# A nanobody interface with an ArsR-type helix-turn-helix protein

The nanobody covers a largely helical surface of its target, a bacterial HTH arsR-type domain-containing protein. An N-terminal patch mixes acidic and nonpolar side chains, and a C-terminal helix presents a row of leucines. All structures and binding outcomes here are computed, with no experiment behind them.

Target sequence: MESPLHRFKAEFFKALGHPVRLAILDALREGEMSVGRLAEELGLEQPSISQQLSVLRQRGFVETRKEGTSIYYRTADPKVYAFLDLGRAIFERQLKTQSDLLSELQESSPQS

Starting nanobody: QVQLQESGGGLVQPGGSLRLSCAASGFTIRYFYLSWVRQAPGEGREWVSSITSGGGTTYYADSVKGRFTIARDNVKNTLYLLMDSLKSDDTAVYYCARSFDFLFIPDTTYWGQGTQVTVSS

Modelled complex:
């Protein structure tokens, strides 16, 4: 039987295992933003941003603040950035020693 | 609308230098990992260089180490590739790409047209 703690940890990592959600968290590093501002900064459509923010909010990575008719998102616990920074450092070290992953960029096609 | 526009290519003698630019619009490059890739005639694309979103770490293919420098200017929303000691093997169309993560897998939806670099005697 899988323990509730194992399921909680698994869902925590799943929430971070998405490139758009990681970019959202990085954009929020310096302060809160609305959905519209996040869409503008990341060059994505608002419904797409809203969908990813919903996942982050459900997993407790972001919180909301209402001001009039506007909703602003912020990182719930800034310790997530220390965790993400350590993960990045680990992968960047691995990429320096495992250049084959960086070579995967060679397989990308131009937009026709 | 997200766009990437490469420029700065040209015809140059072996040993020469060029500076490539990649102007981004429709998004803020600050939050993205950025890369240069190149494609020689009749060949697949070859990764050249990448830079982290914070700009603190740069990566280079072995074929260009010591000769090329990747740089970003978040104020101008522009990525650069400074190319020195150019060789005939560097002849290619050069493209920039953005990535959402530290694996530098490009967001291929927004390739530009590229900029041609030709190195010949």
């Amino acid at each position: 039987m899988e323990s509730p703690l194992h399921r909680f940890k698994a869902e925590f990592f799943k929430a971070l295992g998405h490139p758009v959600r990681l970019a959202i968290l990085d954009a929020l590093r310096e302060g809160e933003m609305s959905v519209g501002r996040l869409a503008e900064e990341l060059g994505l459509e608002q419904p797409s941003i809203s969908q990813q923010l919903s996942v982050l909010r459900q997993r407790g990575f972001v919180e909301t603040r209402k001001e009039g008719t506007s909703i602003y998102y912020r990182t719930a616990d800034p310790k997530v950035y220390a965790f993400l920074d350590l993960g990045r450092a680990i992968f960047e070290r691995q990429l320096k020693t495992q250049s084959d992953l960086l070579s995967e960029l060679q397989e990308s096609s131009p937009q026709s | 609308q997200v766009q990437l526009q490469e420029s700065g290519g040209g015809l140059v003698q072996p040993g020469g230098s060029l500076r490539l630019s990649c102007a981004a619009s429709g998004f803020t490059i600050r939050y993205f990992y950025l890369s240069w890739v190149r494609q020689a005639p009749g060949e697949g694309r070859e990764w050249v260089s990448s830079i982290t979103s914070g700009g603190g770490t740069t990566y280079y293919a072995d074929s260009v180490k010591g000769r090329f420098t990747i740089a970003r200017d978040n104020v101008k929303n522009t990525l650069y590739l400074l190319m020195d000691s150019l060789k005939s093997d560097d002849t290619a169309v050069y493209y920039c790409a953005r990535s959402f993560d530290f694996l530098f897998i490009p967001d291929t939806t927004y390739w530009g047209q590229g900029t041609q670099v030709t190195v010949s005697s």

Numbering is sequential along each chain and follows no antibody scheme. Each mutant is built on, and compared with, the best design so far, called the incumbent.

## The CDR loops across both target patches

Mutant G26N+R98F+D101Y is predicted to bind more loosely than the incumbent. Before the edits, binder Arg98 in CDR3 hydrogen-bonds to the backbone of target Leu42, while binder Gly26 and Asp101 only graze the target. Phenylalanine cannot supply that bond, but the mutant has no reliable modelled placement, so the cause stays open. The starting design remains.

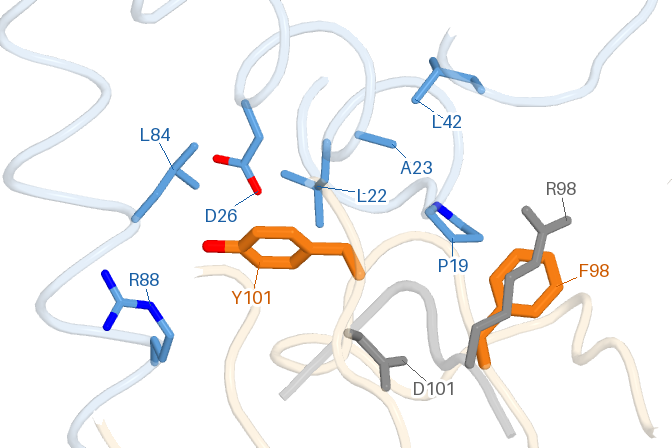
D101Y and R98F near target Pro19, Asp26 and Leu42, with old side chains gray, new ones orange and target residues blue. Each close-up shows one of several predicted models, with close polar atoms joined by dashes; the description keeps to bonds found in a majority of the models.

Should F32M+T57S+F104L be made, recognition of the target is expected to improve. Binder Met32 and Leu104 keep the contacts their aromatic predecessors make with target Leu42 and Leu102, respectively, and binder Ser57 brushes target Glu92. The whole nanobody shifts: its Phe100 gains target Leu42, its Phe102 gains target Gln98 and Leu102, and its Pro106 leaves target Leu105. Slimmer side chains may let CDR3 settle better, though no edit is isolated. This mutant becomes the incumbent.

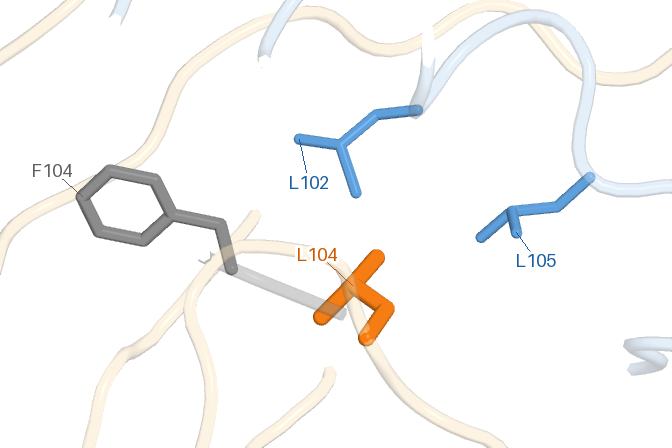
F104L beside target Leu102 and Leu105, with the old binder laid onto the new pose.

The predicted effect of M32F+L103F+T108Y on binding is severely detrimental. In the incumbent, Met32 rests on target Leu42 and Leu103 on target Gln98, while Thr108 has no lasting partner. Every edit introduces an aromatic ring, but without a dependable model of the complex, the contacts cannot explain the loss. The edits are dropped.

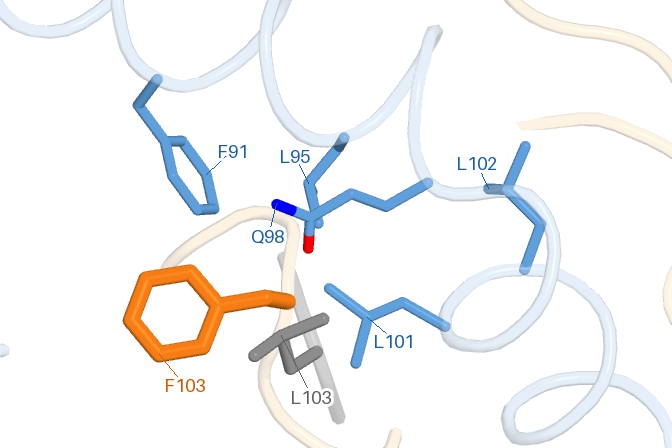
L103F among target Phe91, Leu95, Gln98, Leu101 and Leu102.

Under S53P+G54I+L103F, the modelled interface becomes stronger. In CDR2, Ile54 lies against target Asp26, where glycine makes no steady contact, and Pro53 stays at the margin. In CDR3, Phe103 exchanges leucine's contact with target Gln98 for target Phe91, Leu101, Leu102 and Leu105, a nonpolar cluster suited to an aromatic ring. Binder Phe102 also leaves target Gln98. All three edits are carried forward.

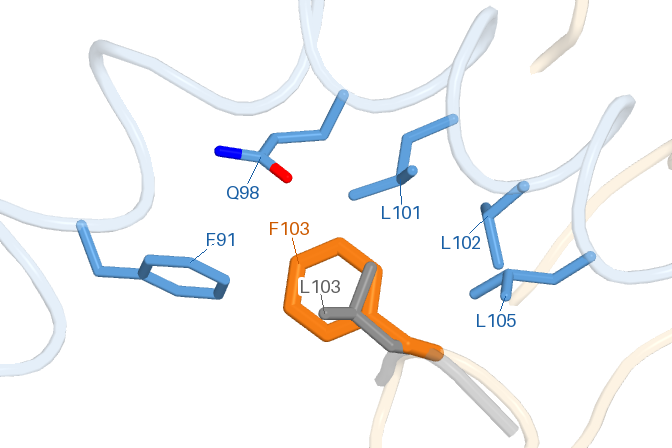
L103F with target Phe91, Gln98, Leu101, Leu102 and Leu105.

By the model's reckoning, the reversion F103L binds about as well as the incumbent. Leucine retains only target Leu102 from the cluster, while binder Phe102 recovers target Gln98. The ring's broader contact thus appears dispensable, which suggests that the preceding gain owes more to the CDR2 pair. The incumbent keeps Phe103.

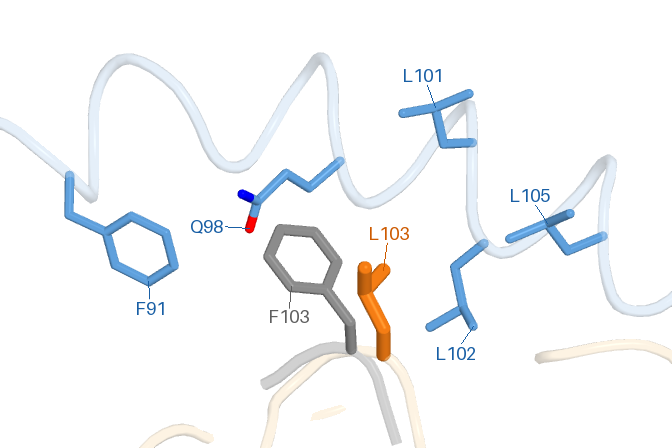
F103L with target Phe91, Gln98, Leu101, Leu102 and Leu105.

## CDR1 and the target's Glu40–Gly43 segment

Mutant G26S+F27R is predicted to bind far more loosely and is set aside. The incumbent's Gly26 and Phe27 only skim this segment, and the mutant cannot be placed with confidence. Although arginine looks complementary to target Glu40 and Glu41, a flexible glycine and a nonpolar neighbour may matter more for shaping CDR1.

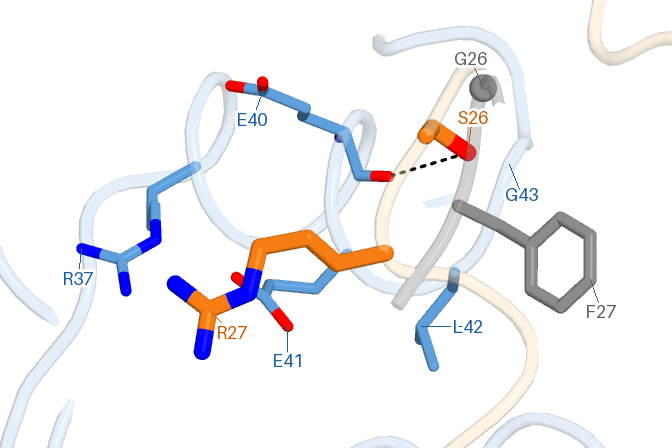
F27R and G26S near target Arg37, Glu40, Glu41, Leu42 and Gly43.

With F27Y+P53I+Y59P, recognition is expected to deteriorate sharply. The incumbent's Phe27 and Pro53 are peripheral, but its Tyr59 hydrogen-bonds to target Glu92 and lies against target Leu95. Proline cannot make that bond and may distort the binder's strand. No trustworthy pose emerges to separate the edits, and none is kept.

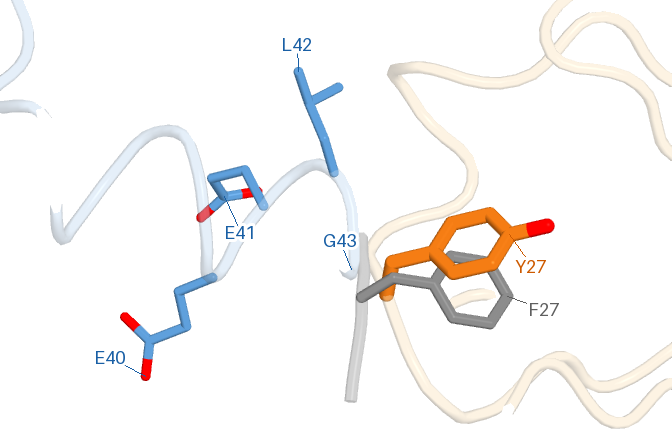
F27Y beside target Glu40, Glu41, Leu42 and Gly43.

The computed effect of F27L+R30K+R98N is neutral. Binder Leu27 skims the same segment as phenylalanine, and Lys30 preserves arginine's salt bridge to target Glu30. Binder Asn98 loses what is by now only a faint contact, and Met32 leaves target Leu42. New contacts may compensate, including a hydrogen bond from binder Tyr110 to the backbone of target Gly43. The incumbent stands.

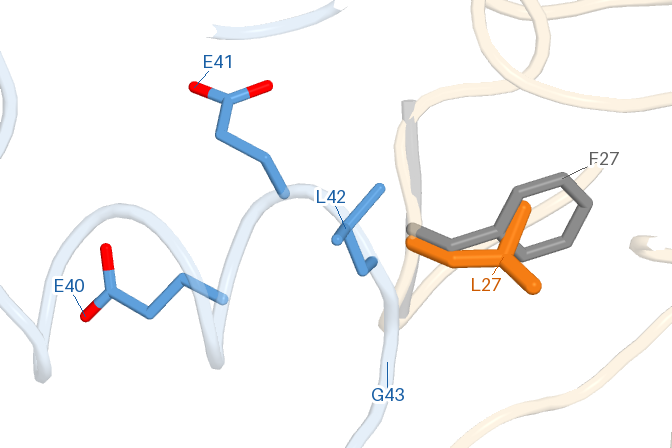
F27L beside target Glu40, Glu41, Leu42 and Gly43.

## The target's Pro19 helix and nearby acidic residues

Under I105S+T108Y, the predicted interface becomes stronger. Binder position 105 has no steady contact before or after, whereas Tyr108 reaches target His18, Pro19 and Val20, which threonine leaves unengaged. A broad ring against this largely nonpolar patch plausibly explains the gain, although Ser105 may contribute. Elsewhere, binder Asp101 gains target Pro19 and binder Phe103 loses target Leu102. Both edits are kept. The incumbent now holds Phe103 and Tyr108, so their earlier setback alongside M32F seems to depend on context.

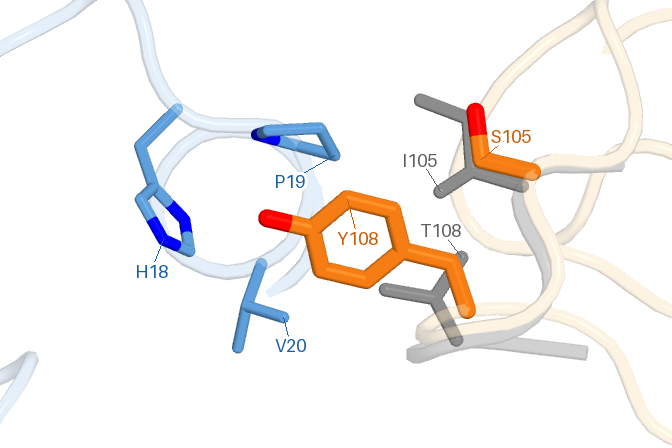
T108Y and I105S with target His18, Pro19 and Val20.

The model rates R30L about as good a binder as the incumbent. Leucine gives up the salt bridge to target Glu30 and finds no replacement. That ion pair apparently adds little, perhaps because water competes for both charges. Binder Arg30 is retained.

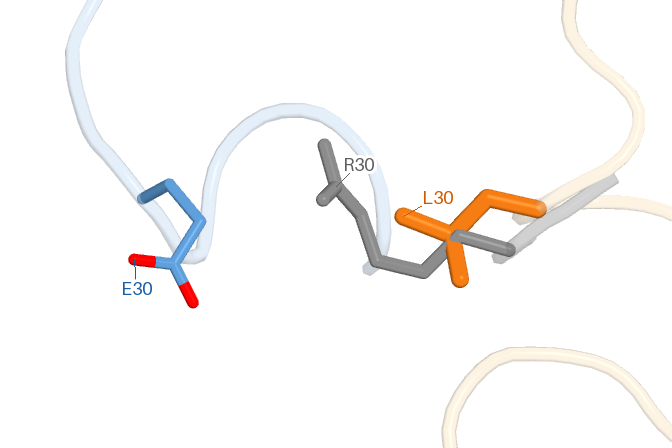
R30L and target Glu30.

Mutant T28I+D101P is computed to bind far more loosely. Binder Ile28 keeps the backbone hydrogen bond and packing with target Glu41 but loses threonine's additional hydrogen bond. Binder Pro101 only grazes target Pro19, against which aspartate rests. Its CDR3 neighbours rearrange: Phe100 leaves target Leu42, and Phe102 trades target Leu95 and Gln98 for Leu22 and Gly87. Proline's constrained backbone may be redirecting the loop. Neither edit is adopted.

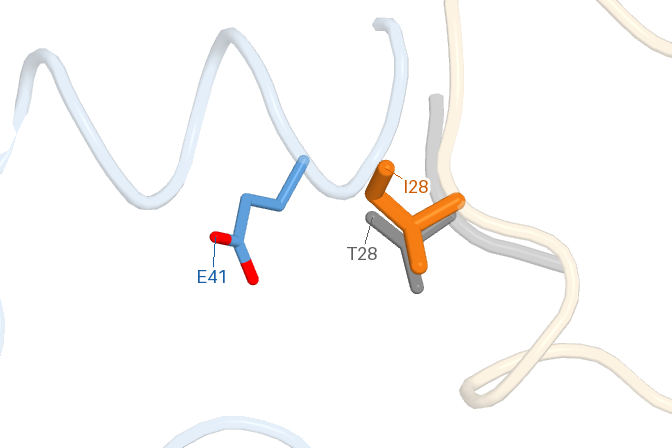
T28I and target Glu41.

Should T28S be made, predicted recognition continues essentially unaltered. Serine also loses the additional hydrogen bond to target Glu41 while preserving the backbone bond and packing, suggesting that threonine's side-chain bond is expendable. The incumbent keeps Thr28.

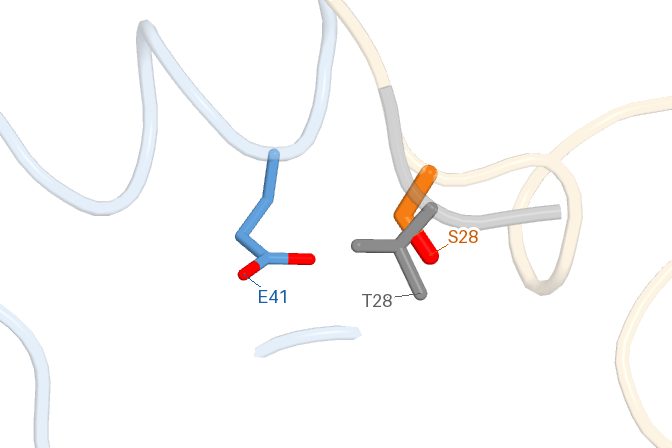
T28S and target Glu41.

The modelled effect of I54H on binding is favorable. Histidine stays against target Asp26 and adds a hydrogen bond that isoleucine cannot form. Binder Trp47 gains target Leu105, while some contacts lapse, including that of binder Asp101 with target Pro19. Pairing a donor with the acidic residue is the likely benefit of this single edit, which joins the incumbent.

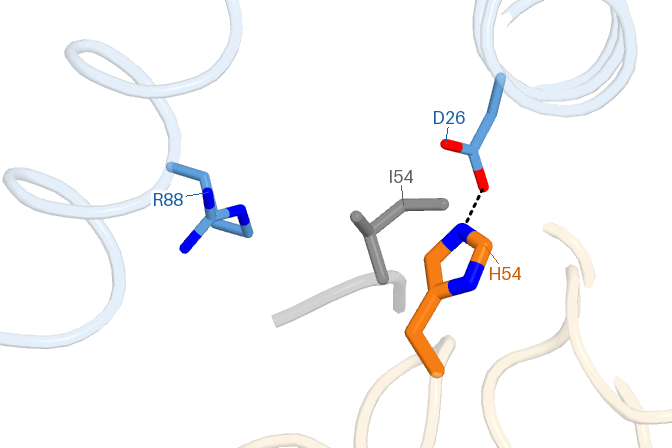
I54H with target Asp26 and Arg88.

## Target Glu41 and the C-terminal helix

By the model's reckoning, T28I alone is on par with the incumbent. The backbone bond to target Glu41 again survives the loss of the side-chain bond, and binder Tyr31 gains a hydrogen bond to that glutamate. This points to D101P as the main liability in the earlier pair, although the background now includes His54. Binder Thr28 stays.

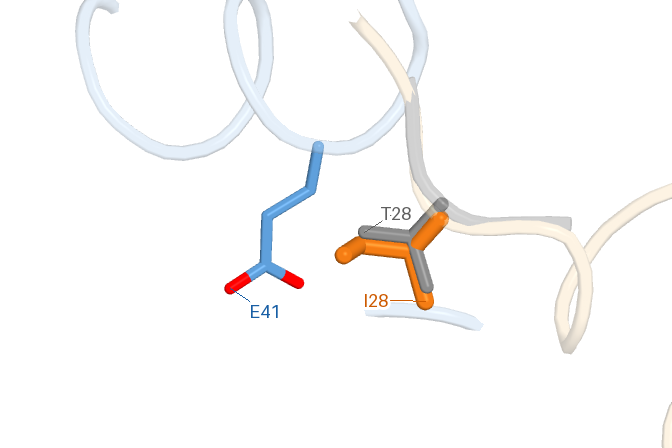
T28I beside target Glu41.

Mutant F27K+T28R+S57K is predicted to bind much more loosely and is discarded. In the incumbent, Phe27 now rests on target Leu42, while Thr28 and Ser57 hydrogen-bond to target Glu41 and Glu92, respectively. The mutant yields no credible pose despite placing positive charges near these acids. A charge at binder position 27 may again disturb CDR1, but the edits are not separated.

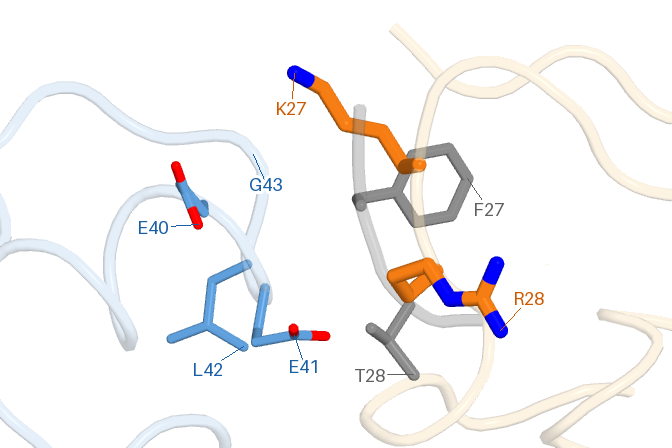
F27K and T28R near target Glu40, Glu41, Leu42 and Gly43.

With F102Y+L104F, recognition is expected to deteriorate. Binder Tyr102 keeps target Phe91 and Leu95 but loses Leu102 and Leu105, and binder Phe104 lacks leucine's contact with target Ser108. The hydroxyl may suit this nonpolar face poorly, or the bulkier residue 104 may displace the loop. The incumbent is unchanged.

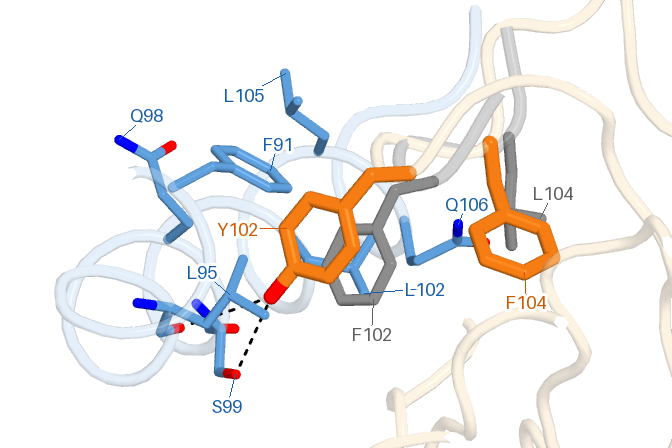
F102Y and L104F with target Phe91, Leu95, Leu102 and Leu105.

## What the target asks of a binder

The best design overall carries F32M+S53P+G54H+T57S+L103F+F104L+I105S+T108Y. It is predicted to bind far better than the starting nanobody, with a confidently modelled interface.

Final nanobody: QVQLQESGGGLVQPGGSLRLSCAASGFTIRYMYLSWVRQAPGEGREWVSSITPHGGSTYYADSVKGRFTIARDNVKNTLYLLMDSLKSDDTAVYYCARSFDFFLSPDYTYWGQGTQVTVSS

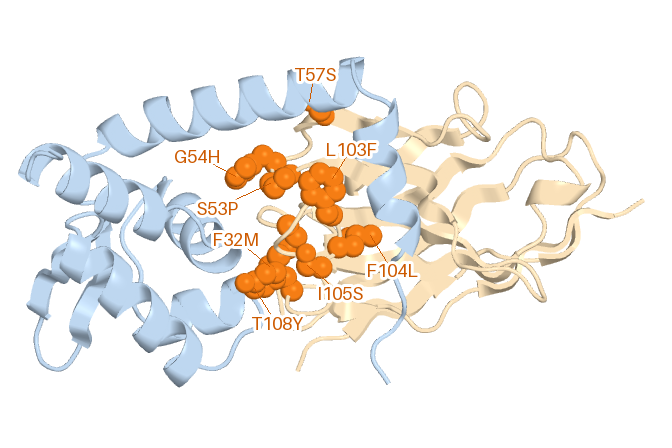
The whole final complex, with the target pale blue, the binder pale orange and side chains that differ from the start as orange spheres.

The predictions favor an aromatic CDR3 that spans both target patches. Binder Phe100 and Tyr108 cover the region around target Pro19 and Val20, while binder Phe102 and Phe103 meet target Phe91 and the C-terminal leucines, supported by binder Trp47 and Tyr59. Leucine serves about equally at binder position 103 where tested alone, and Met32 and Leu104 are favored as part of a group.

Among polar contacts, the predictions favor a hydrogen-bonding histidine at binder position 54, facing target Asp26. Binder position 28 holds target Glu41 through its backbone and accepts threonine, serine or isoleucine, while the salt bridge from position 30 appears optional.

Binder position 27 seems best kept nonpolar, as phenylalanine or leucine. The predictions disfavor mutants with a positive charge there, proline at binder position 59 or 101, or Tyr102 paired with Phe104, although each of these warnings rests on combined edits.